# Side-chain swaps in an antibody Fv against a nucleotide excision repair endonuclease

The target is a nucleotide excision repair endonuclease from Oceanospirillales.

Target sequence: MESLEAIKREIESYHQNYRHSDLNPPNVSDIYNLFPKGELGGGENSWPSTWPNNGLPGVYFIFDEDLVLLYVGKAKNLGSRLSSYFKYASDRTCRVKDTSWRVKPHFLLTASVDRFFEAPSLEEYLIEKLQPSHNSIGVRG

Starting Fv, numbered sequentially along each chain: VH: EVQLVQSGAEVKKPGSSVKVSCKASGYSFRLYLTHWVRQAPGQGLEWIGYILPLLGETKYAQKFQGRVTLTSDKSTSTAYMELSSLRSEDTAVYYCARGRLLQGGLDVWGQGTTVTVSS VL: DIQMTQSPSSLSASVGDRVTITCRASEHISGYLSWYQQKPGKVPKLLIYNARNLQEGVPSRFSGSGSGTDFTLTISSLQPEDVATYYCQHEYFDSYTFGQGTRLEIK

All structures and outcomes described here are model predictions, and none is an experimental result.

## The heavy chain at the target's N terminus

The first candidate carries heavy L101V, in CDR-H3, and the predicted effect on binding is favorable. Leucine lies against target M1, whereas valine touches both M1 and L4. Heavy L55 loses its contact with target D66. The shorter side chain may fit more closely against the start of the target's N-terminal helix, and this candidate becomes the running best.

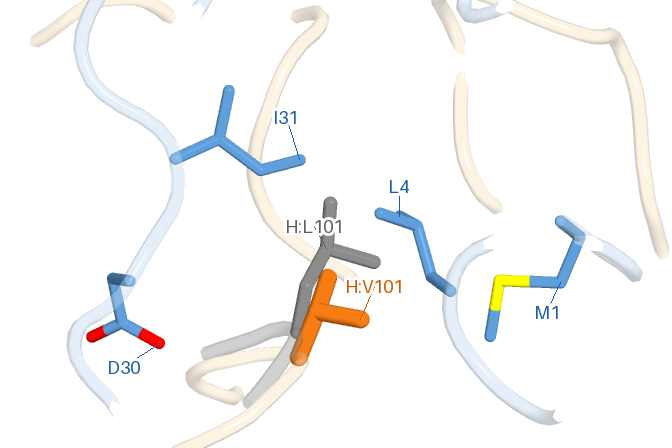
Heavy L101V near target M1, L4, D30 and I31, with the old side chain in gray, the new one in orange and target residues in blue. In every panel, a dashed line is a polar contact in that particular model; the text counts only contacts that most of the models share.

Heavy L55I, in CDR-H2, sharply lowers predicted affinity. Leucine rests on target M1, but with isoleucine the Fv has no reliable placement on the target. The contacts do not explain so large a response to so conservative a swap, which is set aside.

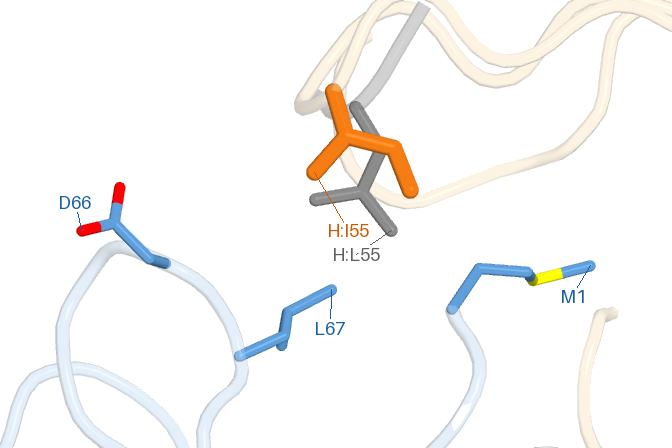
Heavy L55I near target M1, D66 and L67.

With the running best as the baseline, heavy Y32K, Y50H and L55I together leave predicted affinity about the same. In CDR-H1, heavy K32 trades the tyrosine's hydrogen bond to target N45 for a salt bridge with target D30. In CDR-H2, heavy H50 gives up the tyrosine's contact with target M1, while heavy I55 keeps that of the leucine. Heavy K59 gains a salt bridge with target E5, and heavy Q103 loses its hold on target D30.

Gains and losses may cancel, and the running best stays. Isoleucine at heavy 55 is evidently tolerated in some settings.

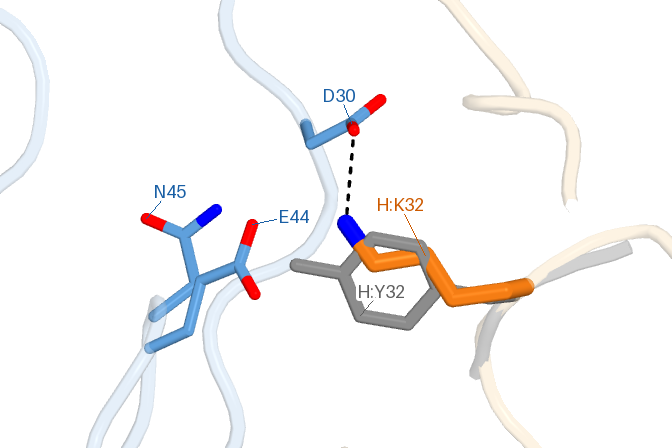
Heavy Y32K near target D30, E44 and N45.

## CDR-H1 and the surface around target F107

The modelled effect of heavy L31K on binding is strongly detrimental. Leucine sits against target I31, N33 and F107, and the lysine candidate yields no dependable complex. A charge is probably costly on this largely nonpolar patch, so leucine stays.

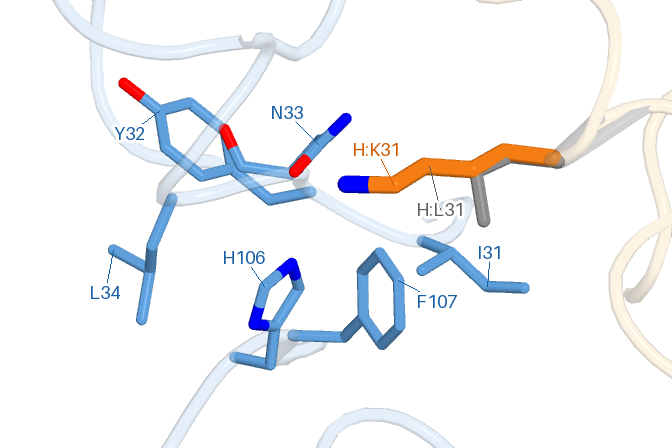
Heavy L31K, overlaid on the earlier design's pose, near target I31, N33 and F107.

Combining heavy L31Y with light S30A and Y32L, both in CDR-L1, greatly lowers expected affinity. The swaps put a bulkier residue at the target F107 patch, remove the hydroxyl that bonds to target E12, and remove the ring that lies along target K8. No convincing binding mode remains. Any of the three could be responsible, and none is kept.

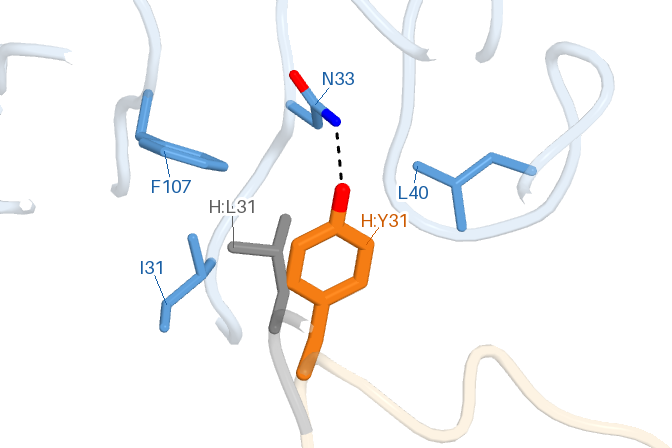
Heavy L31Y near target I31, N33, L40 and F107.

Relative to the running best, heavy S28R reduces predicted affinity substantially. This CDR-H1 serine hydrogen-bonds to target E39 in the running best. Arginine could in principle pair with that acid, yet the complex becomes uncertain. The long side chain may be hard to accommodate beside this target loop, and serine is retained.

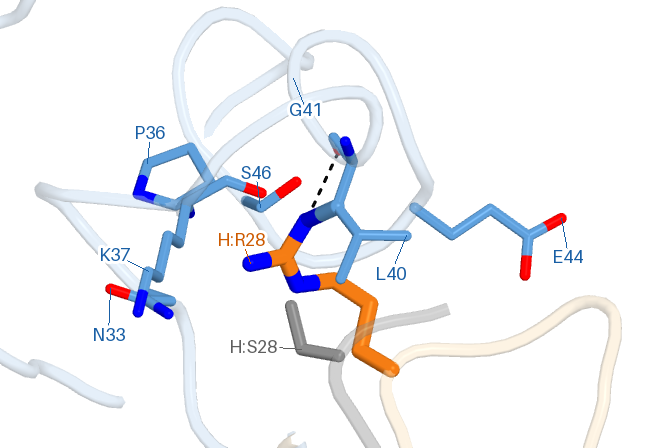
Heavy S28R near target N33, K37, L40, E44 and S46.

Heavy S28Q, E57D and L102K together have a strongly unfavorable predicted effect on binding. Beforehand, heavy S28 bonds to target E39, heavy E57 in CDR-H2 touches target M1, and heavy L102 in CDR-H3 nestles among target L4, K8, V28, I31 and L109. Afterwards the Fv has no well-defined position. Placing lysine in a mostly hydrophobic pocket beside target K8 is a plausible cause, although this discarded candidate does not isolate it.

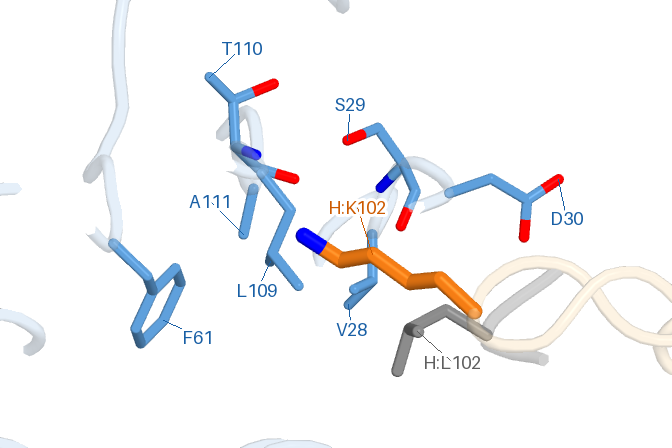
Heavy L102K, overlaid on the earlier design's pose, near target V28, S29, D30 and L109.

## The N-terminal helix and the adjoining pocket

Heavy V101W lowers computed affinity by a wide margin. Valine fits against target M1 and L4, while tryptophan leaves the docking unresolved. Together with the gain from shortening leucine, this suggests limited room at the position. Valine stays.

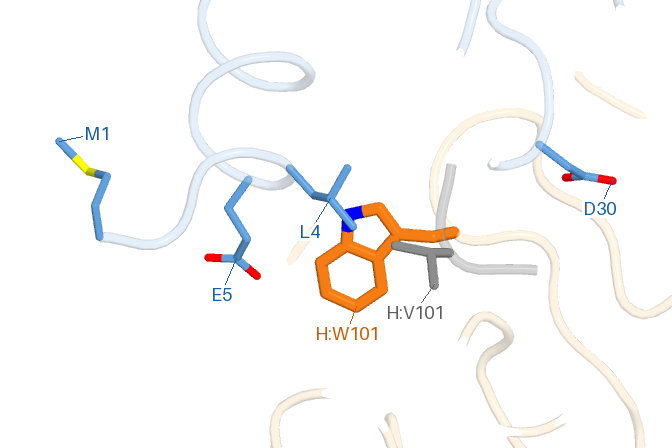
Heavy V101W near target M1, L4, E5 and D30.

Measured against the running best in the model, heavy Y50K is also expected to bind far more weakly. The tyrosine ring contacts target M1, and lysine gives no trustworthy pose despite the nearby target E5. The earlier histidine candidate held level without the M1 contact, so the added charge may matter more than the lost packing. Tyrosine is retained.

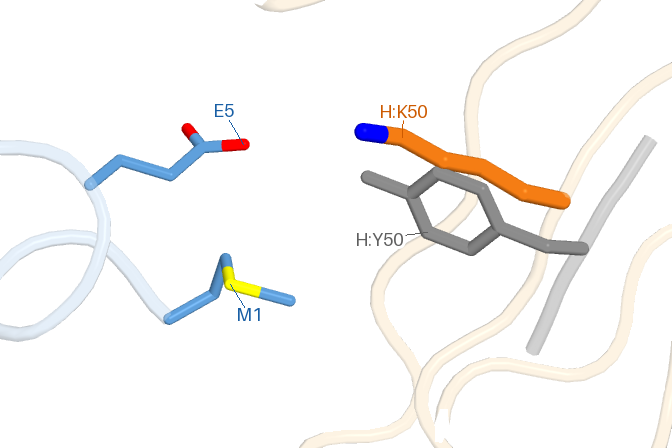
Heavy Y50K near target M1 and E5.

The predicted effect of heavy L52R, in CDR-H2, is severely detrimental. This leucine also leans on target M1, and the arginine candidate fails to settle on the target. The surface formed by target M1 and L4 appears to prefer a nonpolar partner here, so the swap is dropped.

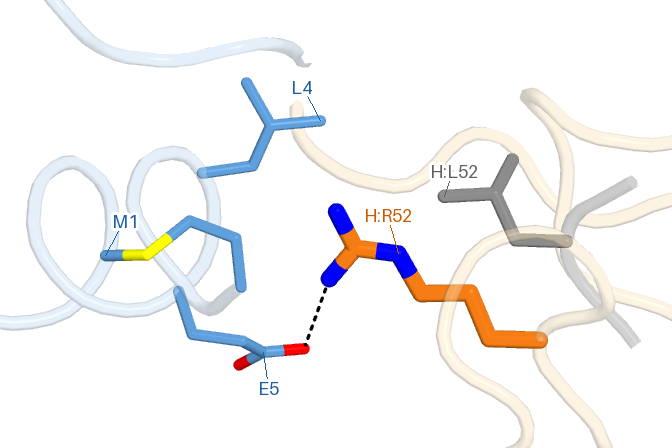
Heavy L52R near target M1, L4 and E5.

Heavy L102F raises predicted affinity. Phenylalanine keeps the leucine's contacts with target L4, K8, V28 and L109, and reaches I7 in place of I31. The ring probably fills the hydrophobic pocket more completely.

The surrounding interface also shifts. Heavy K59 forms a salt bridge with target E5, light D94 forms one with target R9, and light Y32 reaches target E12. Heavy R30 loses contact with target E39, as do heavy L52 and E57 with target M1. This candidate becomes the running best.

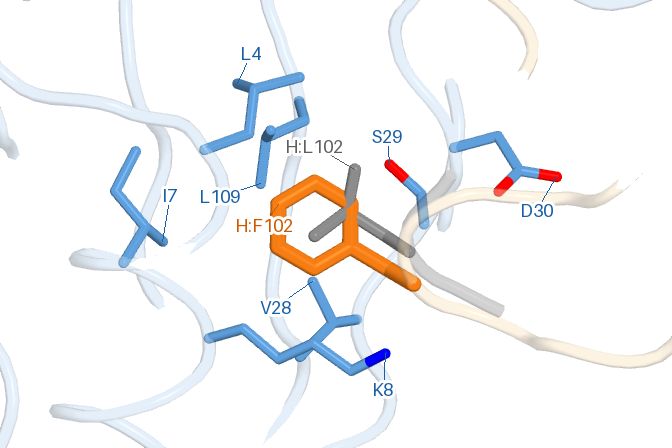
Heavy L102F near target L4, I7, K8, V28 and L109.

With that design as the baseline, heavy E57S plus light F93L, in CDR-L3, markedly lowers modelled affinity. Serine removes an acid from the vicinity of target E5 and touches target M1, which heavy L52 also regains. However, the light-chain phenylalanine lies across target E5, K8 and R9, whereas leucine only grazes R9. Heavy K59 loses its salt bridge, and heavy V101 loses target L4. Reduced coverage of the helix may outweigh the relief of charge repulsion, but the swaps are not tested separately. Neither is kept.

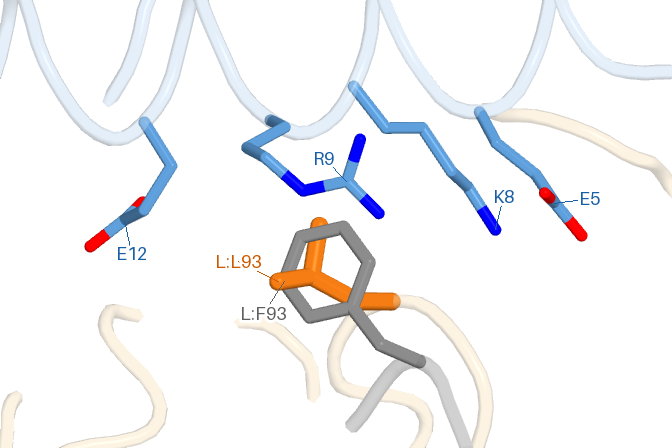
Light F93L near target E5, K8, R9 and E12.

## CDR-H2, CDR-H3 and the polar rim

Heavy L52F and L54F, both in CDR-H2, together have a favorable predicted effect on binding. Heavy L52 only brushes target L4, while heavy F52 engages M1, L4 and L67. Heavy F54 preserves the contacts with target L67 and F107 and adds D66. Heavy E57 moves clear of target E5, touches M1 and hydrogen-bonds to its backbone, while heavy L55 loses target L67.

The rings appear to cover this nonpolar surface better than the leucines, although their separate contributions are unknown. Both enter the running best.

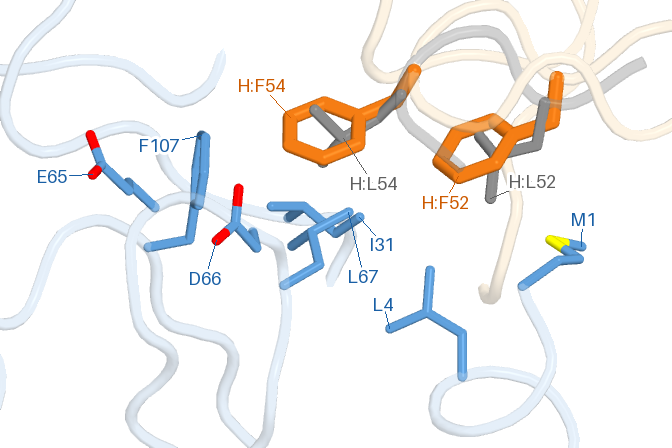
Heavy L52F and L54F near target M1, L4, D66, L67 and F107.

Heavy V101I with F102I lowers predicted affinity steeply. Heavy I101 retains target L4 and the backbone hydrogen bond to target K8, and adds M1. Heavy I102 keeps target L4, V28 and L109 and gains S29 and a backbone bond to K8, but no longer packs against I7 or K8.

Heavy F52 loses target L4, heavy E57 its hydrogen bond and heavy K59 its salt bridge. New contacts from heavy V2 to target E44 and from heavy S28 to target N33 and S46 do not compensate. A less well-filled pocket is one possible explanation, and the pair is not adopted.

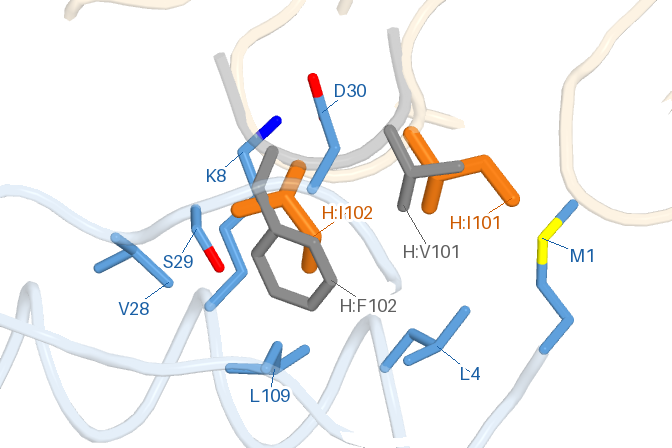
Heavy V101I and F102I near target M1, L4, K8, V28 and L109.

Compared with the running best, heavy Y32K, heavy L55D and light R52N together raise expected affinity. Heavy K32 again exchanges a hydrogen bond to target N45 for a salt bridge with target D30. Heavy D55 stays against target M1 and takes over the hydrogen bond to its backbone from heavy E57, which again lies near target E5. In CDR-L2, light N52 has no stable contact, whereas the arginine bonded to target N24. Heavy L31 loses target N33.

The new polar pairings plausibly outweigh these losses, but no single swap can be credited, and the earlier candidate containing heavy Y32K only held level. All three are carried forward.

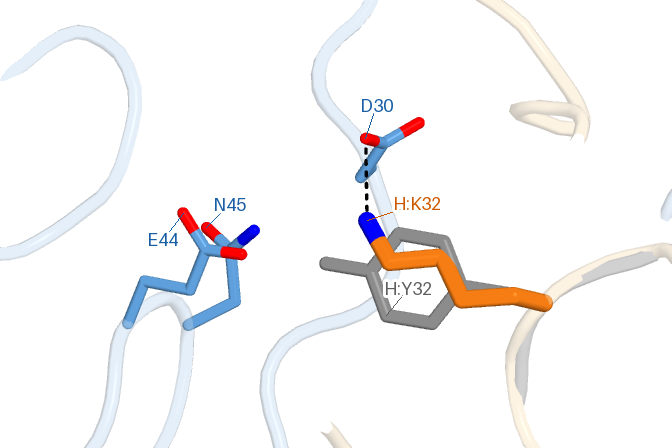
Heavy Y32K near target D30, E44 and N45.

The computed effect of heavy E57D on binding is roughly neutral. The shorter acid loses contact with target M1 and remains close to the like charge of target E5, while heavy S28 gains a hydrogen bond to target E39. The M1 contact seems to contribute little, and the running best is unchanged.

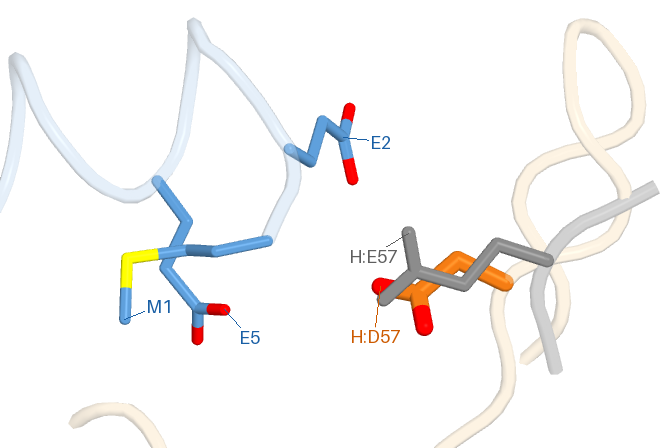
Heavy E57D near target M1, E2 and E5.

Heavy Y50L and F102R with light F93M greatly lower predicted affinity. Heavy Y50 has only marginal contact with target M1, but heavy F102 fills the pocket and light F93 rests on target K8 and R9. The candidate has no credible docked arrangement and is set aside. A charge at heavy 102 is again a likely contributor, and again it is not isolated.

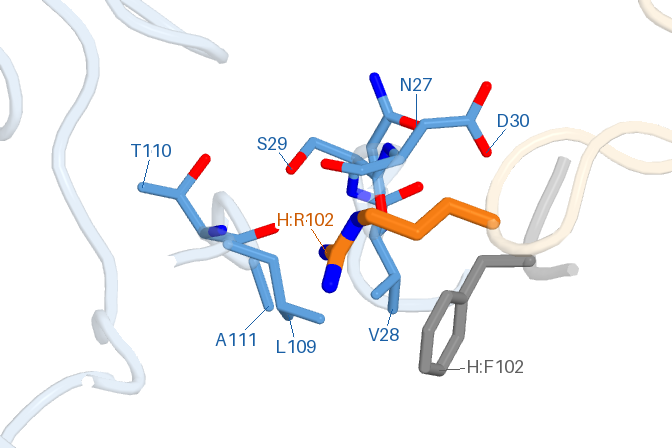
Heavy F102R, overlaid on the earlier design's pose, near target V28, S29, D30 and L109.

## The interface as a whole

The best design overall carries heavy Y32K, L52F, L54F, L55D, L101V and L102F, with light R52N. It is predicted to bind far better than the starting Fv, and its interface is modelled with confidence.

Final sequence: VH: EVQLVQSGAEVKKPGSSVKVSCKASGYSFRLKLTHWVRQAPGQGLEWIGYIFPFDGETKYAQKFQGRVTLTSDKSTSTAYMELSSLRSEDTAVYYCARGRVFQGGLDVWGQGTTVTVSS VL: DIQMTQSPSSLSASVGDRVTITCRASEHISGYLSWYQQKPGKVPKLLIYNANNLQEGVPSRFSGSGSGTDFTLTISSLQPEDVATYYCQHEYFDSYTFGQGTRLEIK

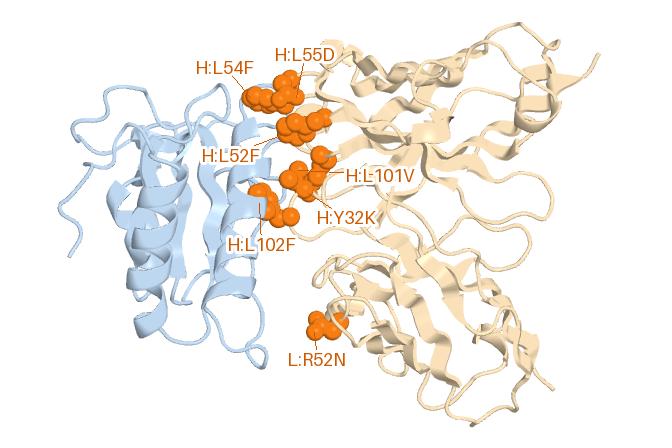
The whole final complex, with the target in pale blue, the binder in pale orange and side chains that differ from the start as orange spheres.

The predictions favor a hydrophobic center with side chains matched to the available space. Phenylalanine at heavy 102 suits the pocket formed by target L4, I7, K8, V28 and L109, with a compact valine beside it at heavy 101. Phenylalanines at heavy 52 and 54, favored as a pair, cover target M1, L4, L67 and F107, and leucine at heavy 31 also meets F107. Light Y32 and F93 lay aromatic rings along the helix at target K8, R9 and E12, although neither is tested alone.

Around this center, the favored design uses complementary polar groups. Heavy R30, K32, K59 and R98 pair with target E39, D30, E5 and E44, respectively, and light D94 pairs with target R9. Heavy D55 bonds to the backbone of target M1, and light S30 to target E12 and Q16.

The predictions disfavor lysine at heavy 31 or 50, arginine at heavy 28 or 52, and tryptophan at heavy 101. Combined swaps also argue, less directly, against a charge or a smaller side chain at heavy 102 and against removing the light-chain rings. Despite the target's many acidic residues, added positive charge appears to suit it only where the side chain can reach an acid without disturbing the nonpolar packing.